# Nanobody variants against a DUF1330 protein

The starting design is a 115-residue nanobody that sits across a helix and the neighbouring strands of its target, a DUF1330 domain-containing protein from Actinomycetes. All structures and effects described here are computed, not measured in an experiment.

Target sequence: MAVDPRGADLARLTEEDPGGPVVMLNLLRFAPDGRSSYEEYSRRAAAFLKRYGGELLYAGDGGTPLVAEDGQAWDAVLLVRYPDRAAFSRMVADPEYQEITGLRSRALAEAVLQPTSPWSPVVNGDHEVRTVSASCEPDHQ

Starting design: QLQLVESGGGLVQAGGSMRLSCAASRNVFYYTLGWHRQAPGKQRELVAKIWLDDTDYADSVKGRFTISRDNTKNTVYLQMNSLKVEDTAVYYCAAGFSVEGPPYWGQGTQVTVSS

Backbone model:
Amino acid sequence: MAVDPRGADLARLTEEDPGGPVVMLNLLRFAPDGRSSYEEYSRRAAAFLKRYGGELLYAGDGGTPLVAEDGQAWDAVLLVRYPDRAAFSRMVADPEYQEITGLRSRALAEAVLQPTSPWSPVVNGDHEVRTVSASCEPDHQ
Amino acid sequence: QLQLVESGGGLVQAGGSMRLSCAASRNVFYYTLGWHRQAPGKQRELVAKIWLDDTDYADSVKGRFTISRDNTKNTVYLQMNSLKVEDTAVYYCAAGFSVEGPPYWGQGTQVTVSS
């Protein structure tokens, strides 16, 4: 089972780049005891996300699918936005990042890592704790 | 809902140290956790934030304050050293995840630094 991108996959990512932000879909199935390895990877990866403009938009545990083919169930789902595909590619190519990828690889029995292009701008996807305005804004909740 | 409870505030002499704690009611591993403060008559300002192991600090506290977390306790800490009278404020714990809308806030804990 492939859990890491290969050189040809990264070349295709660049060749097919439509421009603009990319949101990387992560569908994860953990290896036995893999969740702790993935958490350690996440802790170390934070600096690289900051360096290359990556932003975690969502992370959650997968439940039992309501609709799926056999094998279409995942332990976790993450969405990570990068300014563009080049930023993601530079992060993967960073030798310091490559030193921590073993934590990710050992954590996962199966994964999907799929680029997506947003249908609309993601305005509030940064890592900052947002300050709530004193005035009420109906569409925030 | 996520609840945040601060503790550790109080009175301290200038030059002293104090550690604030903030306990979260559920798993906050991927949340951006932070400390803000509000002095009387001033706007609330960010003091420090942590996302996973990545930290950022306001310039006024760099080198004196350290944010840290213990994920097994869902707790974030603010170690404050070399305290100054101007650090006197109510300190608020905050936890946010941008797609969930506005952050969650604690009720605040008073820190008073006397000369």

Numbering runs sequentially along each chain and follows no antibody scheme. In the binder's CDR1 loop, Phe29 lies against the target helix at Glu39, Ser42 and Arg43, while Tyr30 hydrogen-bonds to target Ser42 and reaches the strands at Leu56, Ala59 and Leu78. In CDR2, Trp51 covers target Ala46, Leu49 and Leu56, Leu52 and Asp53 rest on the helix, and Asp54 and Asp56 form salt bridges with target Lys50. In CDR3, Phe97 lies along target Leu56 to Tyr58, Val99 meets target Leu57, and Pro103 meets target Val132.

## 1. D54L

The predicted effect of D54L is positive. Binder Asp54 pairs with target Lys50, whereas leucine gives up that salt bridge, stays against the lysine and also covers target Ala46 and Ala47. The alanines and the lysine's carbon chain form a nonpolar patch, which probably suits leucine better than a carboxylate. The binder moves on the target, and this variant becomes the working design.

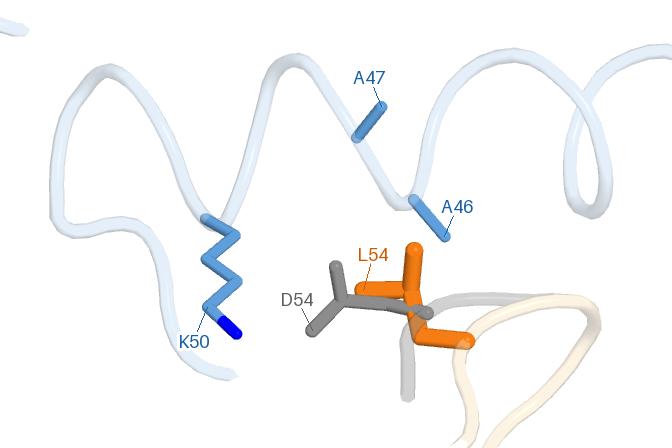
D54L, with the old side chain in gray, the new one in orange, and target Ala46, Ala47 and Lys50 in blue. These views use one predicted model apiece and draw its polar contacts as dashes; some don't hold up in repeat predictions, and the text doesn't count them.

## 2. Y30L, K49N and W51S

Together, Y30L, K49N and W51S have a strongly negative predicted effect. The variant cannot be placed reliably, so only the old contacts offer guidance. Binder Tyr30 and Trp51 both span the target's helix and strands, while binder Lys49 has no consistent partner on the target. Losing the rings is a plausible cause, though the replacements cannot be judged separately.

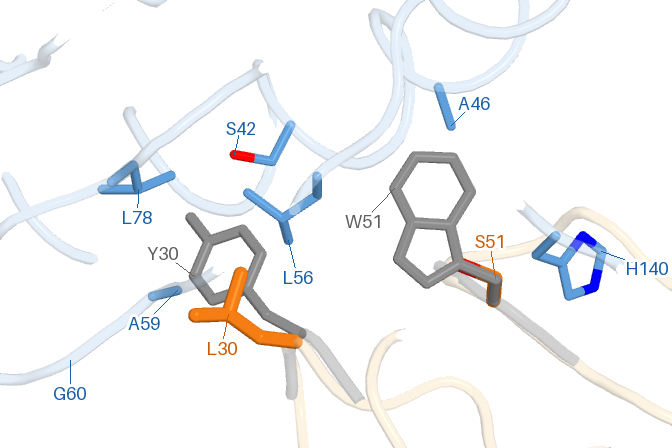
Y30L and W51S laid onto the earlier design's pose, near target Ser42, Ala46, Leu56, Ala59 and Leu78.

## 3. L52W, F97L and G101A

For L52W, F97L and G101A, the predicted effect is strongly negative, and no dependable arrangement emerges. Binder Leu52 sits against target Ser42 and Ala46, where tryptophan may be too bulky. Binder Phe97 covers target Leu56, Tyr58 and Ala59, a stretch that leucine may fill less well. Binder Gly101 has no lasting contact to lose.

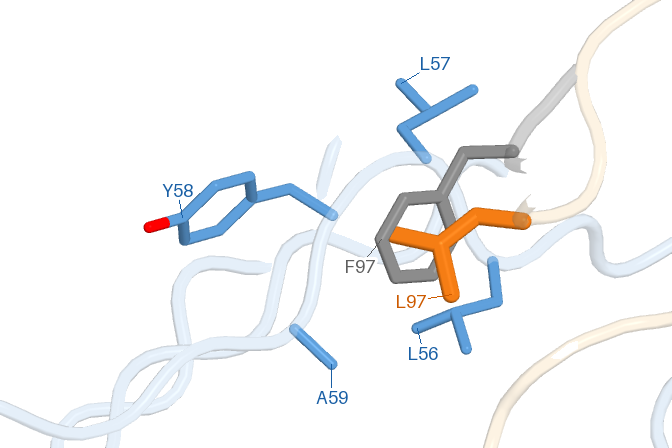
F97L beside target Leu56, Leu57, Tyr58 and Ala59.

## 4. Y30F, D53G and L54D

A large negative effect is predicted for Y30F, D53G and L54D. In an altered pose, binder Phe30 still reaches target Leu56, Ala59 and Leu78, but it has no hydroxyl to bond with target Ser42. Binder Gly53 only grazes target Arg43 and Ala46, and Asp54 regains its salt bridge at the cost of the nonpolar contacts. That last replacement reverses trial 1 and probably contributes to the decline.

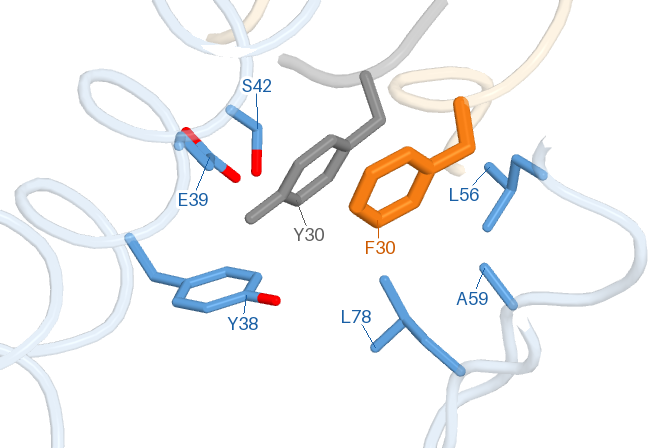
Y30F among target Tyr38, Glu39, Ser42, Leu56, Ala59 and Leu78.

## 5. F29Y, Y30F and L54F

With F29Y, Y30F and L54F, the predicted effect is strongly negative. The binder's position becomes uncertain, leaving its new contacts unknown. In effect, a hydroxyl moves from binder position 30, where it bonds to target Ser42, to position 29, where it may find no equivalent partner. A rigid ring at binder position 54 may also fit target Ala46 and Ala47 less well than leucine.

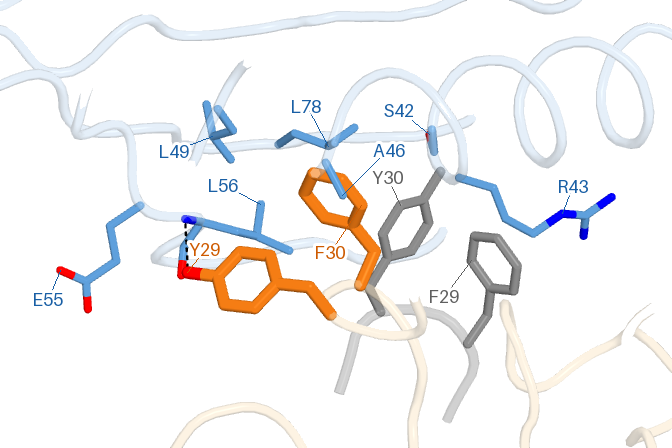
Y30F and F29Y near target Ser42, Arg43, Ala46, Leu56 and Leu78.

## 6. V99S and G101N

V99S and G101N give a positive predicted effect, and both join Leu54 in the working design. Binder Val99 touches target Leu57, but in the adjusted pose neither Ser99 nor Asn101 holds a regular contact with the target. The contacts do not explain the gain, which might come from a change in the shape of CDR3.

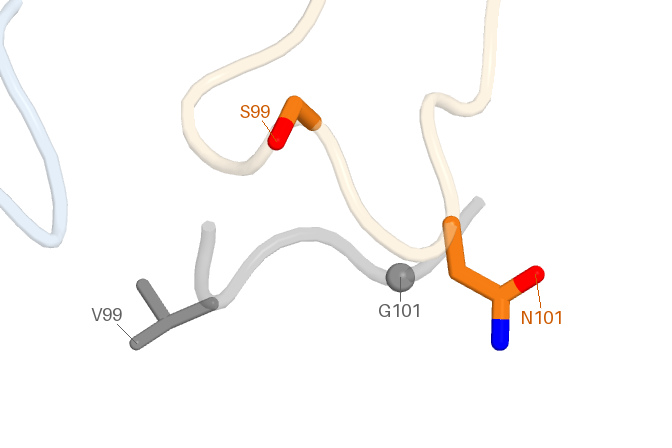
V99S and G101N, with the old binder laid onto the new pose and no target residue close enough to draw.

## 7. Y30V, W51V and L54I

The predicted effect of Y30V, W51V and L54I is strongly negative, with no trustworthy placement of the binder. Valine is hydrophobic, but it is probably too short to reach from the target helix to Leu56 as binder Tyr30 and Trp51 do. Its side chain also cannot hydrogen-bond to target Ser42. Isoleucine at binder position 54 changes the branching, with unknown consequences of its own.

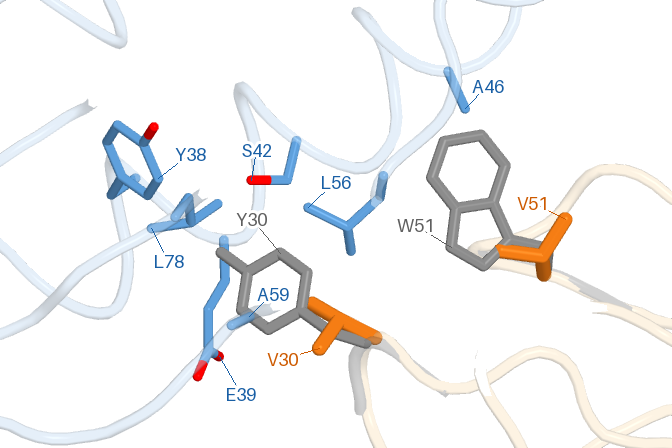
Y30V and W51V laid onto the earlier design's pose, near target Ser42, Ala46, Leu56, Ala59 and Leu78.

## 8. F29W, Y30F and F97Y

Combining F29W, Y30F and F97Y has a large negative predicted effect. All these positions stay aromatic, yet the binder no longer settles convincingly on the target. Binder Trp29 adds bulk where phenylalanine meets target Glu39 and Arg43, Phe30 lacks the hydroxyl for target Ser42, and Tyr97 adds a polar group to the ring lying along target Leu56 to Ala59. Any of these seemingly conservative replacements could disturb the fit.

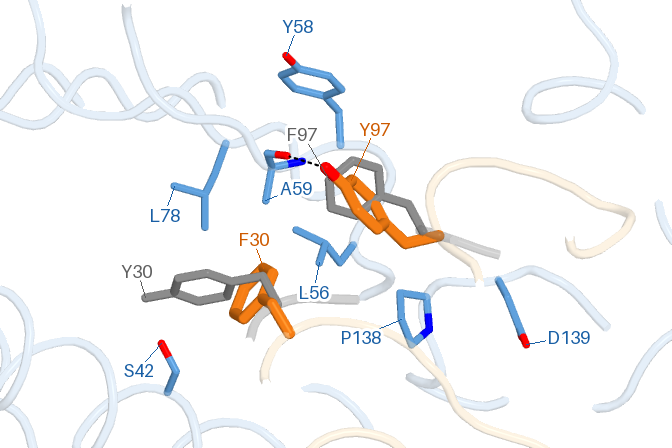
Y30F and F97Y near target Ser42, Leu56, Tyr58, Ala59 and Leu78.

## 9. F97P

On its own, F97P has a strongly negative predicted effect. Binder Phe97 lies across target Leu56, Leu57, Tyr58 and Ala59, and proline keeps none of these contacts. As the binder repositions, its Phe29 gains contact with target Ser42 and its Asp53 forms a salt bridge with target Arg43, but this does not compensate. The ring probably anchors CDR3 on the strand, although proline may also distort the loop's backbone.

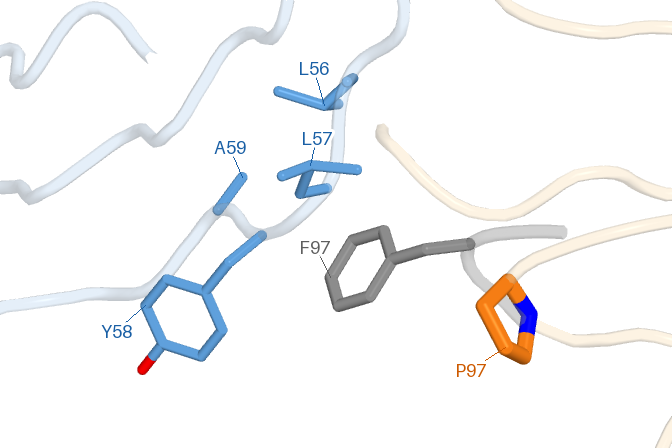
F97P beside target Leu56, Leu57, Tyr58 and Ala59.

## 10. Y30F, L54D and F97L

The predicted effect is strongly negative for Y30F, L54D and F97L. The modelled complex is too uncertain to read, but each replacement alters an existing contact: the hydrogen bond to target Ser42, the cover over target Ala46 and Ala47, and the ring on the target strand. Weakening all three binder loops at once may leave too little to hold the pose.

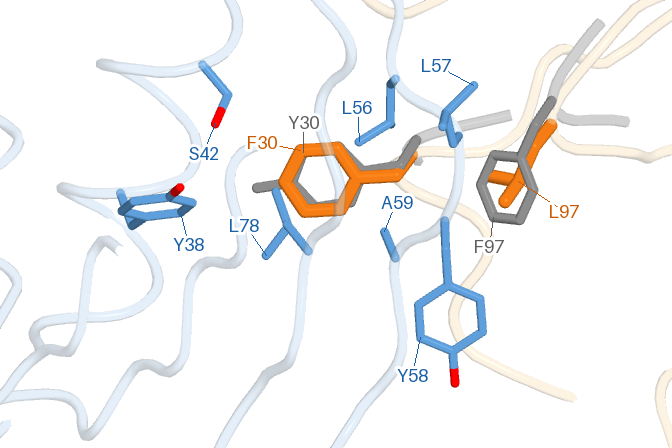
Y30F and F97L near target Ser42, Leu56, Leu57, Tyr58, Ala59 and Leu78.

## 11. T55P, G96Q and E100L

For T55P, G96Q and E100L, the predicted effect is positive, and all three enter the working design. None of the old residues touches the target consistently. Binder Leu100 now rests against target Leu57, Gln96 brushes target Val129, and Pro55 makes no regular contact.

The binder also resettles. Its Asp53 gains a salt bridge with target Arg43, Ser98 meets target Leu57, and Ser99 forms a backbone hydrogen bond to target Glu55, while Tyr30 loses touch with target Leu78. Pairing leucine with leucine is a reasonable explanation for the gain, but this trial does not isolate it.

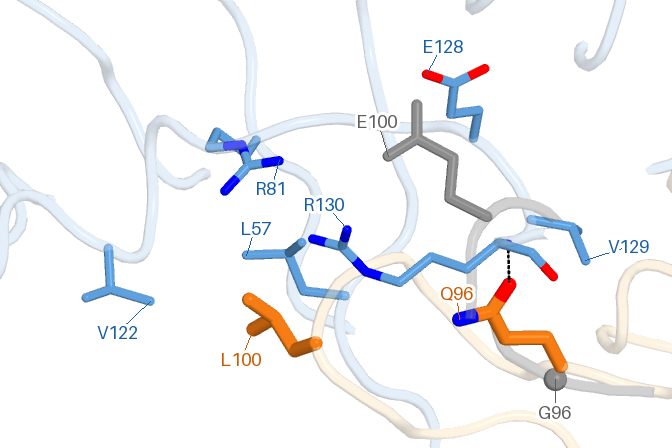
E100L and G96Q, with the old binder laid onto the new pose, near target Leu57, Arg81, Val122 and Val129.

## 12. Y30F, D53G and Q96S

Y30F, D53G and Q96S produce a strongly negative predicted effect. In a changed pose, binder Phe30 reaches target Leu78 but loses both the hydrogen bond and the contact with target Ser42. Binder Gly53 gives up the salt bridge to target Arg43, and Ser96 loses the faint touch on target Val129. A looser hold on the helix is the likely cause, though its division between positions 30 and 53 is unknown.

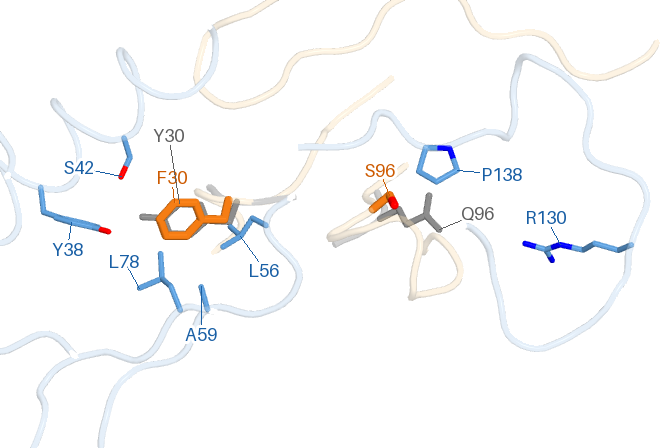
Y30F and Q96S near target Ser42, Leu56, Ala59, Leu78 and Arg130.

## 13. S99K

A negative effect is predicted for S99K. Binder Ser99 hydrogen-bonds to target Glu55 through both backbone and side chain. Lysine might seem a natural partner for glutamate, yet it only skims target Glu55, Gly125, Asp126 and His127. The binder is displaced, and its Ser98 leaves target Leu57. Short-range hydrogen-bond geometry appears to matter more here than opposite charge.

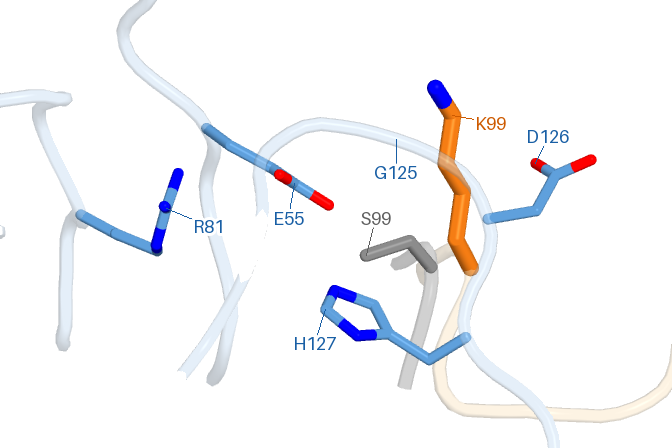
S99K near target Glu55, Arg81, Gly125, Asp126 and His127.

## 14. L100S

The predicted effect of L100S is negative. Serine at binder position 100 loses the contact with target Leu57, and as the binder moves, its Ser98 parts from the same residue. This single replacement supports the inference that Leu100 helps hold CDR3 against the strand through hydrophobic contact.

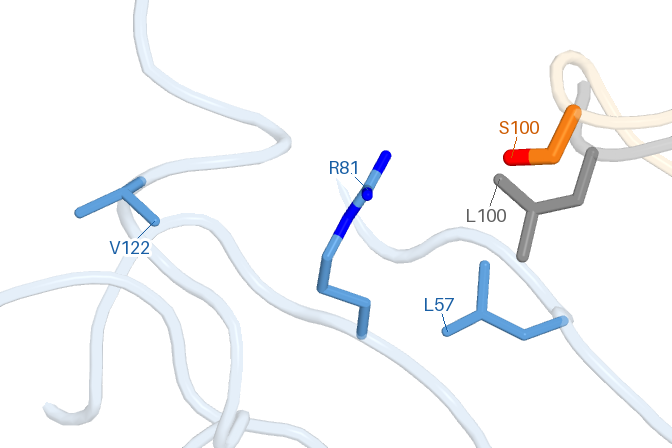
L100S near target Leu57, Arg81 and Val122.

## 15. D53T

D53T has an essentially neutral predicted effect, so the working design keeps Asp53. Threonine gives up the salt bridge with target Arg43 but stays against that residue and hydrogen-bonds to its backbone. In the adjusted pose, binder Leu52 loses its own contact with the arginine. One polar interaction seems to stand in for another, suggesting that position 53 does not need a negative charge.

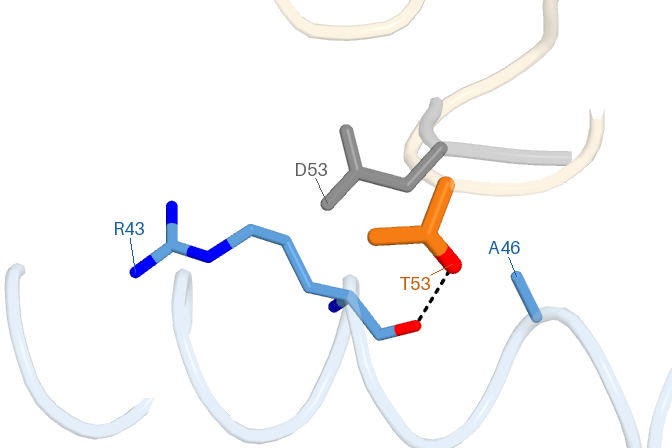
D53T beside target Arg43 and Ala46.

## 16. Y30F, S98R and P103L

Taken together, Y30F, S98R and P103L have a strongly negative predicted effect. Binder Phe30 touches target Ser42, Leu56, Ala59 and Leu78 but lacks the hydrogen bond. Binder Arg98 stays against target Leu57 and adds a salt bridge to target Glu55, while position 103 has no consistent contact before or after.

As the pose changes, binder Ser99 loses its hydrogen bonds to target Glu55, and binder Leu52 leaves target Ser42. The new salt bridge may displace better interactions, but its effect cannot be separated from that of the other replacements.

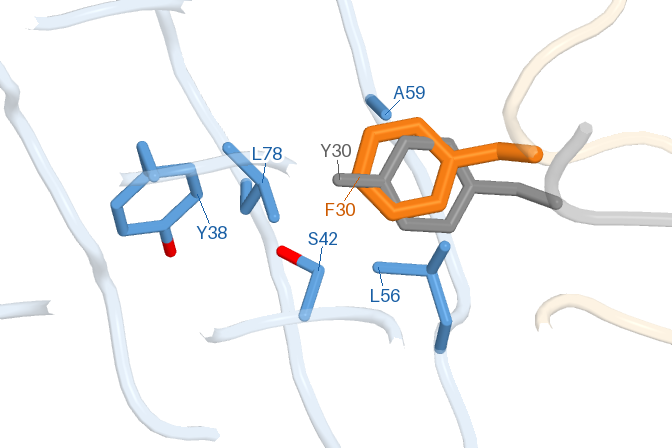
Y30F among target Tyr38, Ser42, Leu56, Ala59 and Leu78.

## The final design and what the target favors

The best design is the variant from trial 11, which carries D54L, T55P, G96Q, V99S, E100L and G101N. Relative to the start, the predicted effect is strongly positive, and the interface is modelled with confidence.

Final design: QLQLVESGGGLVQAGGSMRLSCAASRNVFYYTLGWHRQAPGKQRELVAKIWLDLPDYADSVKGRFTISRDNTKNTVYLQMNSLKVEDTAVYYCAAQFSSLNPPYWGQGTQVTVSS

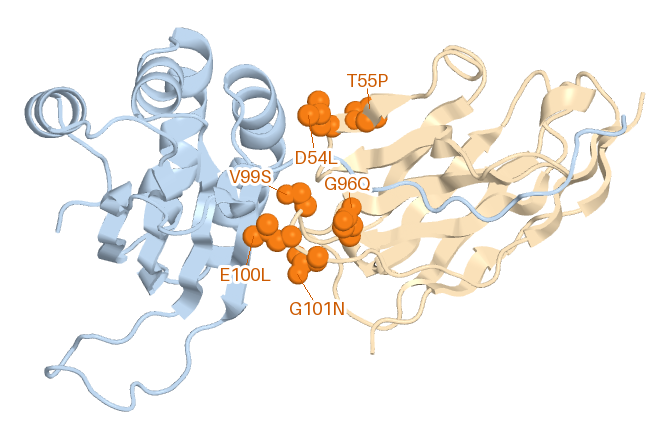
The whole final complex, with the target in pale blue, the binder in pale orange and the side chains that differ from the start as orange spheres.

The predictions favor an aromatic core on the binder: Phe29 on the target helix, Tyr30 and Trp51 spanning helix and strand, and Phe97 along target Leu56 to Ala59. Of these, only Phe97 is tested alone. Every variant that replaces Tyr30 fares far worse, even with phenylalanine, which points to its hydrogen bond with target Ser42, although other replacements always accompany that loss.

Around this core, the predictions favor leucine at binder position 54, over target Ala46 and Ala47, and at position 100, against target Leu57. Binder Leu52 is retained against the helix. Small polar side chains suit the charged neighbours: aspartate or threonine at binder position 53 for target Arg43, and serine at position 99 for target Glu55. The predictions argue against shrinking the aromatic core, making the leucines at 54 and 100 polar, or introducing long charged side chains at the expense of the hydrogen bonds to target Glu55.